Engineer: A tryptophan on one of the target's strands lies against the nanobody's CDR2 loop. The target is a YugN-like family protein from Paenibacillus, possibly just one domain of it.

Target: MIIENSGLIGLQSELHHLDDAADKVGFVRWQWEYYRATYDLKLTDRTTSSDYFLRLNTRAVEGKLESAHAVLNIEAVYIGRATFPHGLDYESPIPKHILEAAEQKLQQLKSLLA

Starting nanobody: EVQLVESGGGLVQPGGSLRLSCTASGMTLSHRIVGWYRQAPGNQRELAATIDALSLTYYADSVKGRFTISRDKNTVYLQMNSLKPEDTAVYYCHLLVDFGPGDRYDYWGQGTQVTVSS

The predicted pose of the binder on its target:
Amino acid sequence: MIIENSGLIGLQSELHHLDDAADKVGFVRWQWEYYRATYDLKLTDRTTSSDYFLRLNTRAVEGKLESAHAVLNIEAVYIGRATFPHGLDYESPIPKHILEAAEQKLQQLKSLLA
Amino acid sequence: EVQLVESGGGLVQPGGSLRLSCTASGMTLSHRIVGWYRQAPGNQRELAATIDALSLTYYADSVKGRFTISRDKNTVYLQMNSLKPEDTAVYYCHLLVDFGPGDRYDYWGQGTQVTVSS
């Protein structure tokens, strides 16, 4: 599922600031290399024992991710069902309470990056 | 261009050990989802082991306790102990990069043959 109205898309932040803000909300920098990173937050649906990940897709617009002062742009926000052992299933429906929790986390992150 | 190269396959007796290696060019294997898949003749390719971007490991039930996946910066290893004839297969290194829908890439090596027979 693509989350289009988070208010995060197009925000830019230095890597160190984004890492700190993301960590405070519960995101972990997951996949990353010189120019791209995902930030993932796990949401568990206890009624089905399914796990969902809220994912920020970011790209360096200045510098490389080896530098704390690299500038990252948030390009997209996704939520998907965890598929063991592979990546996310972006096609499965997202339970309403999981989507609401994800939106709360995104607003918390937005306030920290403002 | 991303290329994966496997090595360390061979012929071994039941109960023996082998260590497979996967190296990449054009991309580092750090902070990546890397797996070892295997394909026996006449069968579909199946997952044996995977290591995720935070180095958490996952194993198929058929290899759990006998195989160990690990990662050095640019190399992913599969240590295979207590090998059985049913472990005979071509073993493939797999790299998954998943940044979102329509932004997912699967990379495969050429494979390395593992043969377990007396």

What evidence do we have about this pair?

Analyst: Every structure and outcome here is computed, and none is measured. That tryptophan is the target's Trp30, with residues numbered sequentially along each chain and not by an antibody scheme. The starting nanobody is the incumbent, the best design so far, against which each variant is compared.

Engineer: What happens when the binder's tyrosine 58 goes to isoleucine and aspartate 103 to leucine?

Analyst: A large predicted loss, with a different pose. In CDR2, Tyr58 rests against the target's Phe84, whereas Ile58 ends up by Arg36 and Arg59. In CDR3, Asp103 forms a salt bridge with the target's Arg36, while uncharged Leu103 finds no lasting partner. Either mutation could be responsible.

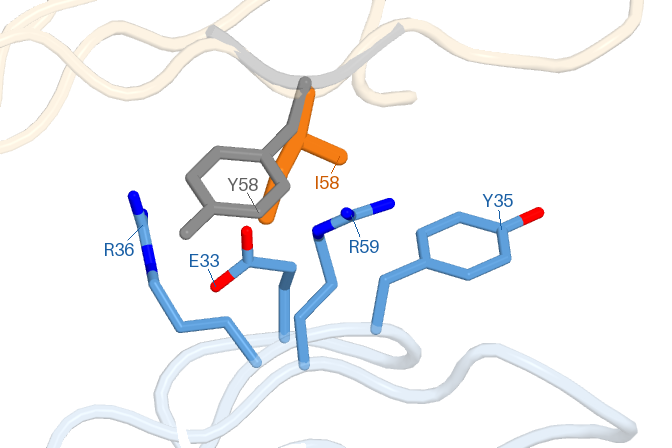
Tyrosine 58 to isoleucine near target Arg36 and Arg59, with the old binder laid onto the new pose, the old side chain gray, the new orange and target residues blue. Throughout, dashed lines are the polar contacts of just the one model drawn; a bond that most other predictions lack is treated as absent in the text.

Engineer: And isoleucine 33 to phenylalanine, with aspartate 98 to valine?

Analyst: That variant is predicted to bind far more weakly, and no reliable pose emerges. Ile33 in CDR1 only grazes the target. Asp98 in CDR3 pairs with the target's Arg55 and hydrogen bonds to Tyr90 and the Leu88 backbone. Valine's side chain can do none of that, a plausible cause, though the bulkier Phe33 may contribute.

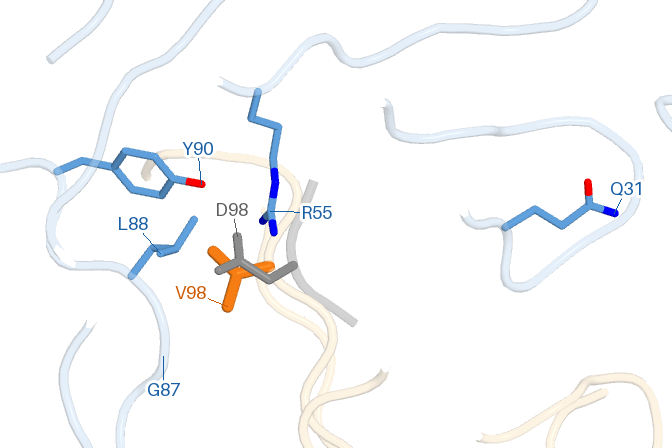
Aspartate 98 to valine, with target Gln31, Arg55, Leu88 and Tyr90.

Engineer: How about leucine 54 to tryptophan and tyrosine 58 to methionine?

Analyst: The result is a predicted loss. Trp54 in CDR2 keeps the leucine's contacts with the target's Val28 and Trp30 and adds a hydrogen bond to the Arg29 backbone, while Met58 still meets Phe84. Elsewhere, the binder's Arg104 reaches His86, but its Ala53 leaves Gln31 and its Phe99 leaves Asn57. The contacts give no clear explanation.

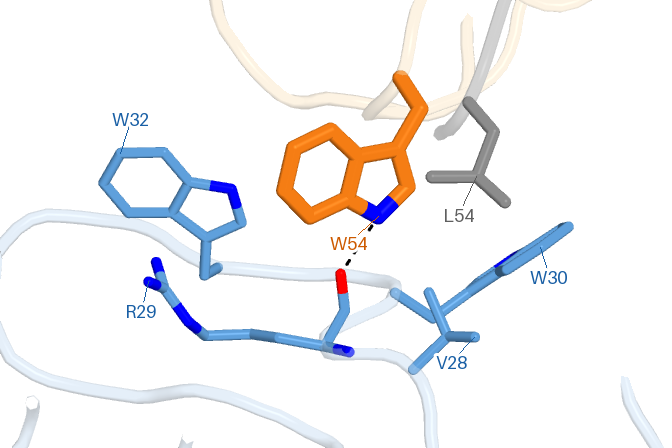
Leucine 54 to tryptophan, with target Val28, Arg29 and Trp30.

Engineer: Suppose alanine 53 goes to glycine and leucine 54 to tyrosine.

Analyst: Binding is predicted to weaken. Ala53 sits against the target's Trp30 and Gln31, but glycine merely brushes Trp30. Tyr54 keeps Trp30 and trades Val28 for Phe53. CDR1 contacts rearrange too, with the binder's His31 leaving the target's Trp32. The original pair probably fits this strand more snugly.

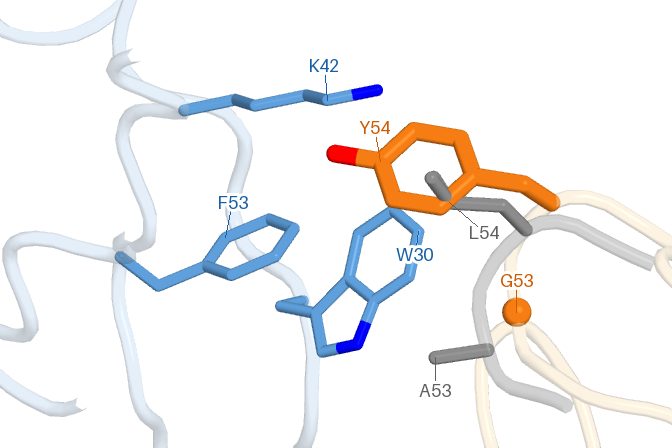
Leucine 54 to tyrosine and alanine 53 to glycine near target Trp30 and Phe53, with the old binder laid onto the new pose.

Engineer: What does isoleucine 33 to leucine do alone?

Analyst: It gives a predicted loss. Both side chains make only glancing contact around the target's Trp30 and Pro85. However, the binder's Asp52 loses Trp30 and its Ala53 loses Gln31, so isoleucine's branching near the backbone may help hold CDR2 in place.

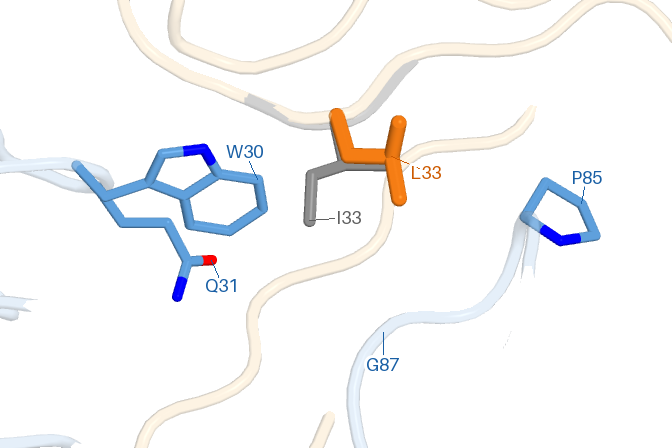
Isoleucine 33 to leucine, with target Trp30, Gln31, Pro85 and Gly87.

Engineer: What about glycine 100 to tryptophan, in CDR3?

Analyst: Predicted binding drops sharply. Gly100 lies lightly against the target's Tyr78 and Tyr90. Tryptophan presses on Asn57 and Tyr78, but the binder's Phe99 loses Asn57 and its Arg32 loses Glu33. The large ring seems to make its contacts at the expense of existing ones.

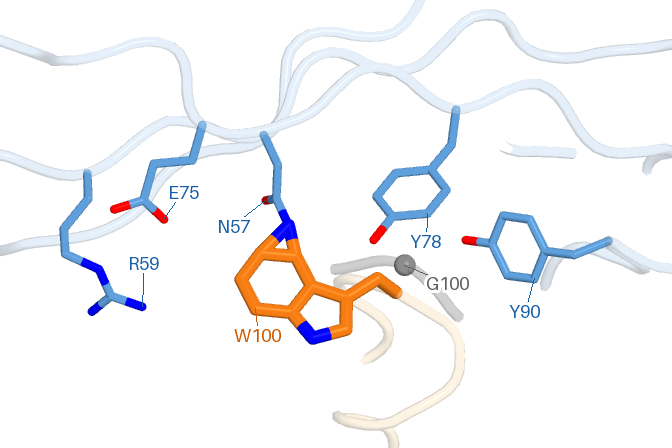
Glycine 100 to tryptophan, with target Asn57, Tyr78 and Tyr90.

Engineer: And tyrosine in place of both leucine 54 and glycine 100?

Analyst: The predicted loss is large, and the pose too uncertain to read new contacts from. The variant replaces the leucine against the target's Val28 and Trp30 and puts a ring where CDR3 had no side chain. Their effects cannot be separated.

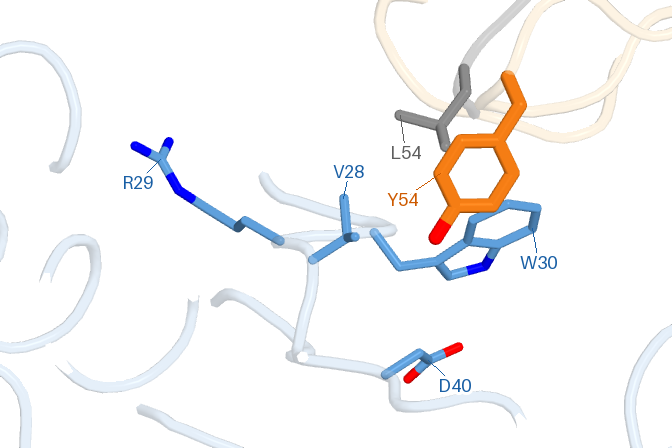
Leucine 54 to tyrosine, with target Val28, Arg29 and Trp30.

Engineer: How does threonine 50 to valine fare?

Analyst: Predicted binding is essentially unchanged, and the incumbent stays. This CDR2 position leans on the target's Pro85 either way. Valine has nearly threonine's shape without the hydroxyl, which suggests that shape is enough for this contact.

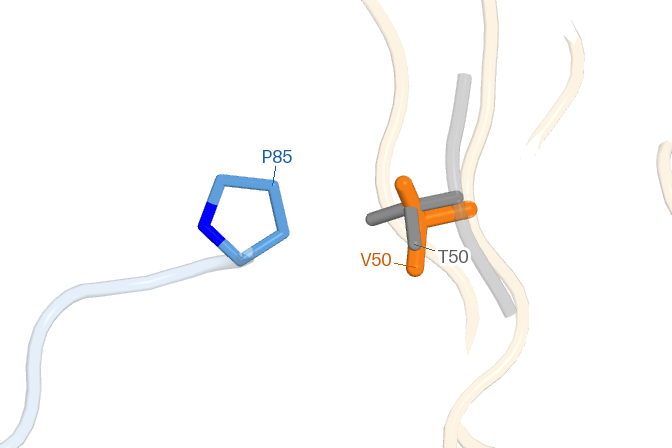
Threonine 50 to valine, with target Pro85.

Engineer: What if glycine 100 goes to glutamate?

Analyst: The variant is predicted to bind more weakly. Glu100 hydrogen bonds to the target's Asn57 and Tyr78, and the binder's Arg32 gains a salt bridge with Glu33. Yet Asp98 loses its backbone bond to Gln31 and its packing against Tyr90, and Phe99 again leaves Asn57. Glycine's small size or backbone freedom may let its neighbors settle.

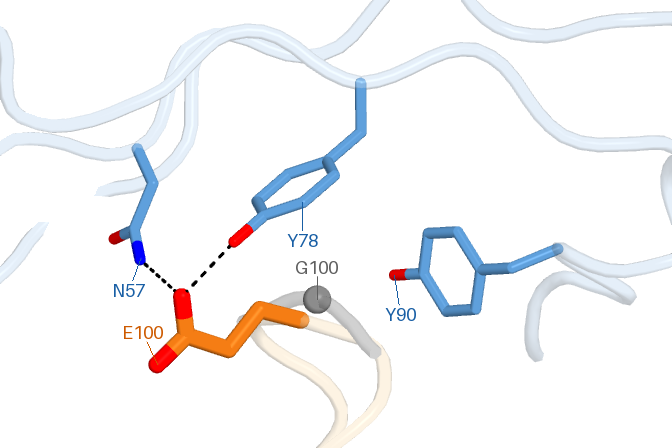
Glycine 100 to glutamate, with target Asn57, Tyr78 and Tyr90.

Engineer: What comes of histidine 31 to glycine, in CDR1?

Analyst: A predicted loss. His31 lies against the target's Trp32, while glycine only skims residues 30 to 32. A new backbone hydrogen bond from the binder's Phe99 to Asn57 apparently cannot make up for the missing ring.

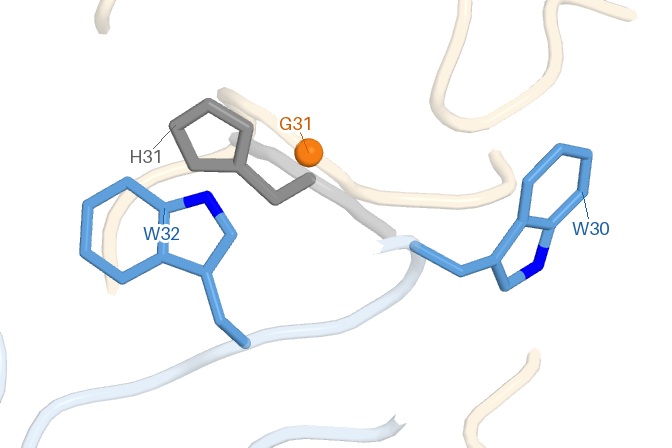
Histidine 31 to glycine, with target Trp30 and Trp32.

Engineer: And leucine 96 to glycine, in CDR3?

Analyst: Much weaker binding is predicted. Leu96 nestles against the target's His86, whereas glycine just grazes Gln31, and the binder's Arg32 also loses Glu33. Removing the leucine probably leaves a gap and may loosen the base of the loop.

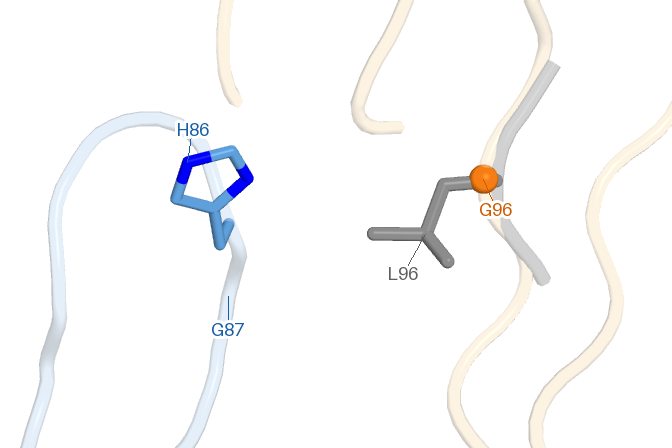
Leucine 96 to glycine, with target His86 and Gly87.

Engineer: What about threonine 28 to proline, with valine 97 to isoleucine?

Analyst: This brings a predicted gain, and the variant becomes the incumbent. Thr28 in CDR1 has no stable partner, but Pro28 rests on the target's Tyr34. Ile97 in CDR3, like valine, only brushes Gln31. The binder's Gly100 gains a backbone hydrogen bond to Tyr90, while Phe99 gives up Ala37 and Asn57. Proline suits aromatic partners and may stiffen CDR1, though neither mutation can be credited separately.

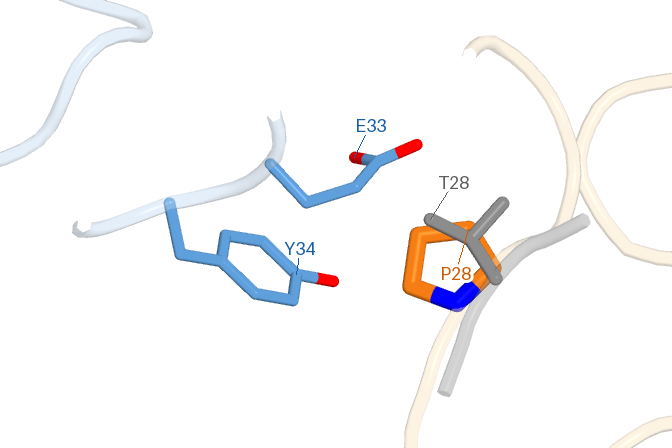
Threonine 28 to proline, with target Glu33 and Tyr34.

Engineer: From there, aspartate 52 to glutamate and alanine 53 to aspartate?

Analyst: The pair causes a steep predicted loss. In the incumbent, Asp52 touches the target's Trp30 and His86, but the longer Glu52 holds neither. Asp53 keeps Trp30 and loses Gln31. The binder's Thr50 also loses its hydrogen bond to His86, and Pro28 leaves Tyr34. Extra bulk and charge probably suit this aromatic patch poorly.

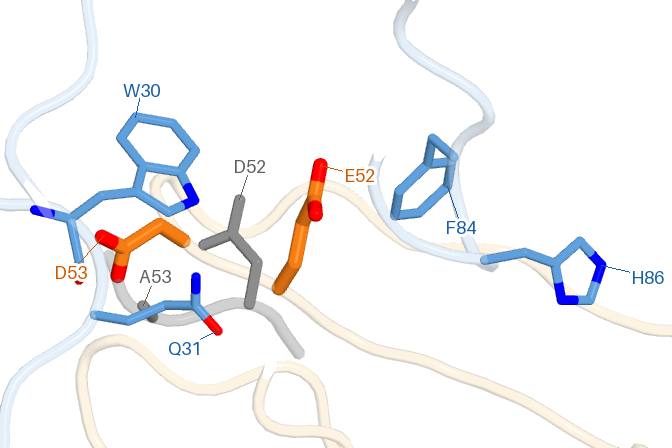
Aspartate 52 to glutamate and alanine 53 to aspartate, with target Trp30, Gln31 and His86.

Engineer: How about histidine 31 to arginine with glycine 100 to histidine?

Analyst: That is predicted to bind much more weakly. Arg31 still meets the target's Trp32. His100 contacts Asn57 and Tyr78 but lacks glycine's backbone bond to Tyr90, while the binder's Asp98 stops packing against Tyr90 and Pro28 leaves Tyr34. This resembles the other replacements of Gly100, although arginine may share the blame.

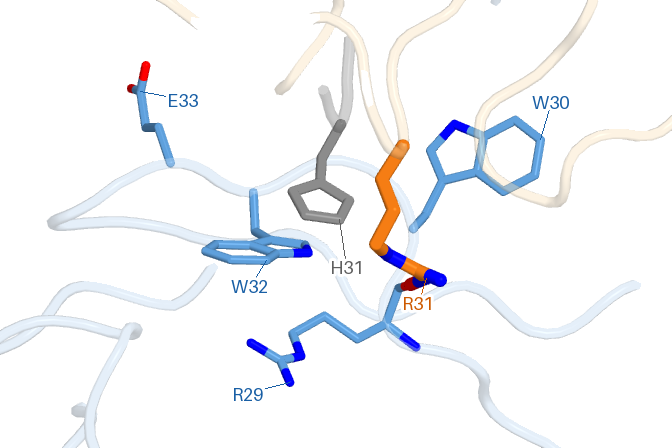
Histidine 31 to arginine, with target Trp30, Trp32 and Glu33.

Engineer: What does aspartate 98 to glutamate do?

Analyst: It is predicted to bind more tightly, so it joins Pro28 and Ile97 in the incumbent. Glu98 keeps the salt bridge with the target's Arg55 and the hydrogen bonds to Tyr90 and the Leu88 backbone, and adds packing against Gly87. Its backbone bonds to Gln31 and Arg55 disappear, as does Gly100's to Tyr90. The extra methylene may let the same charge reach its partners more comfortably.

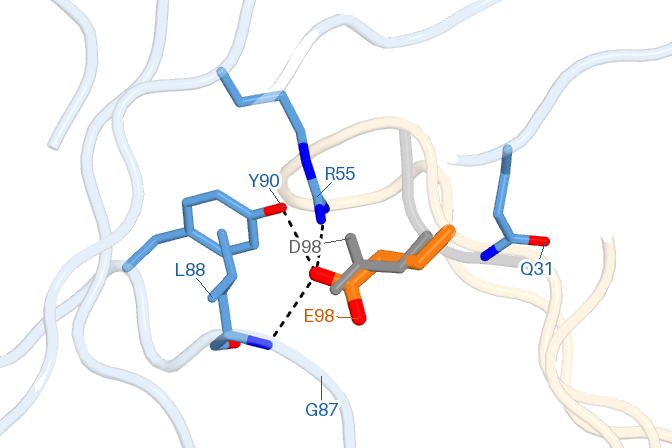
Aspartate 98 to glutamate, with target Arg55, Gly87, Leu88 and Tyr90.

Engineer: And aspartate 103 to threonine?

Analyst: A large predicted loss, with no dependable pose. Neutral threonine cannot keep the salt bridge to the target's Arg36. The earlier variant with leucine here also fared badly, and this lone mutation strengthens the inference that the charge matters.

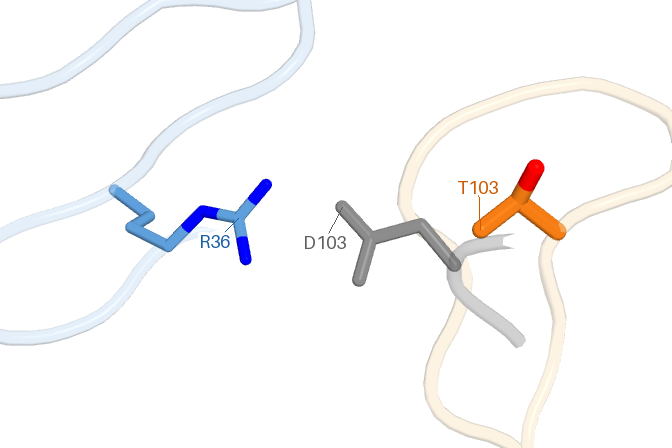
Aspartate 103 to threonine near target Arg36, with the variant laid onto the earlier design's pose.

Engineer: Which design comes out best overall?

Analyst: The one carrying threonine 28 to proline, valine 97 to isoleucine and aspartate 98 to glutamate. It is predicted to bind far more tightly than the start, with a confidently modelled interface.

Its sequence: EVQLVESGGGLVQPGGSLRLSCTASGMPLSHRIVGWYRQAPGNQRELAATIDALSLTYYADSVKGRFTISRDKNTVYLQMNSLKPEDTAVYYCHLLIEFGPGDRYDYWGQGTQVTVSS

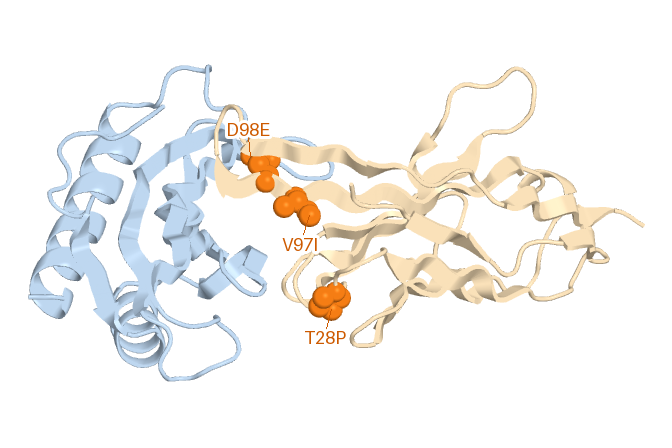
The whole final complex, with the target pale blue, the binder pale orange and side chains that differ from the start as orange spheres.

Engineer: So what does this target want from a binder?

Analyst: The predictions favor acidic side chains facing its arginines: glutamate at binder position 98 for Arg55, and aspartate at 103 for Arg36. They also favor close packing on its rings, with Leu96 on His86, His31 on Trp32 and, as part of a pair with Ile97, Pro28 on Tyr34. Around the target's Trp30 they prefer the binder's Ile33, Asp52, Ala53 and Leu54, although the last three change only in paired mutations. Position 50 tolerates valine in the starting design.

They disfavor neutralizing the CDR3 acids, stripping the side chains from 31 or 96, adding bulk or charge beside the target's Trp30, and replacing the binder's Gly100, where the new contacts come at the cost of those its neighbors already make.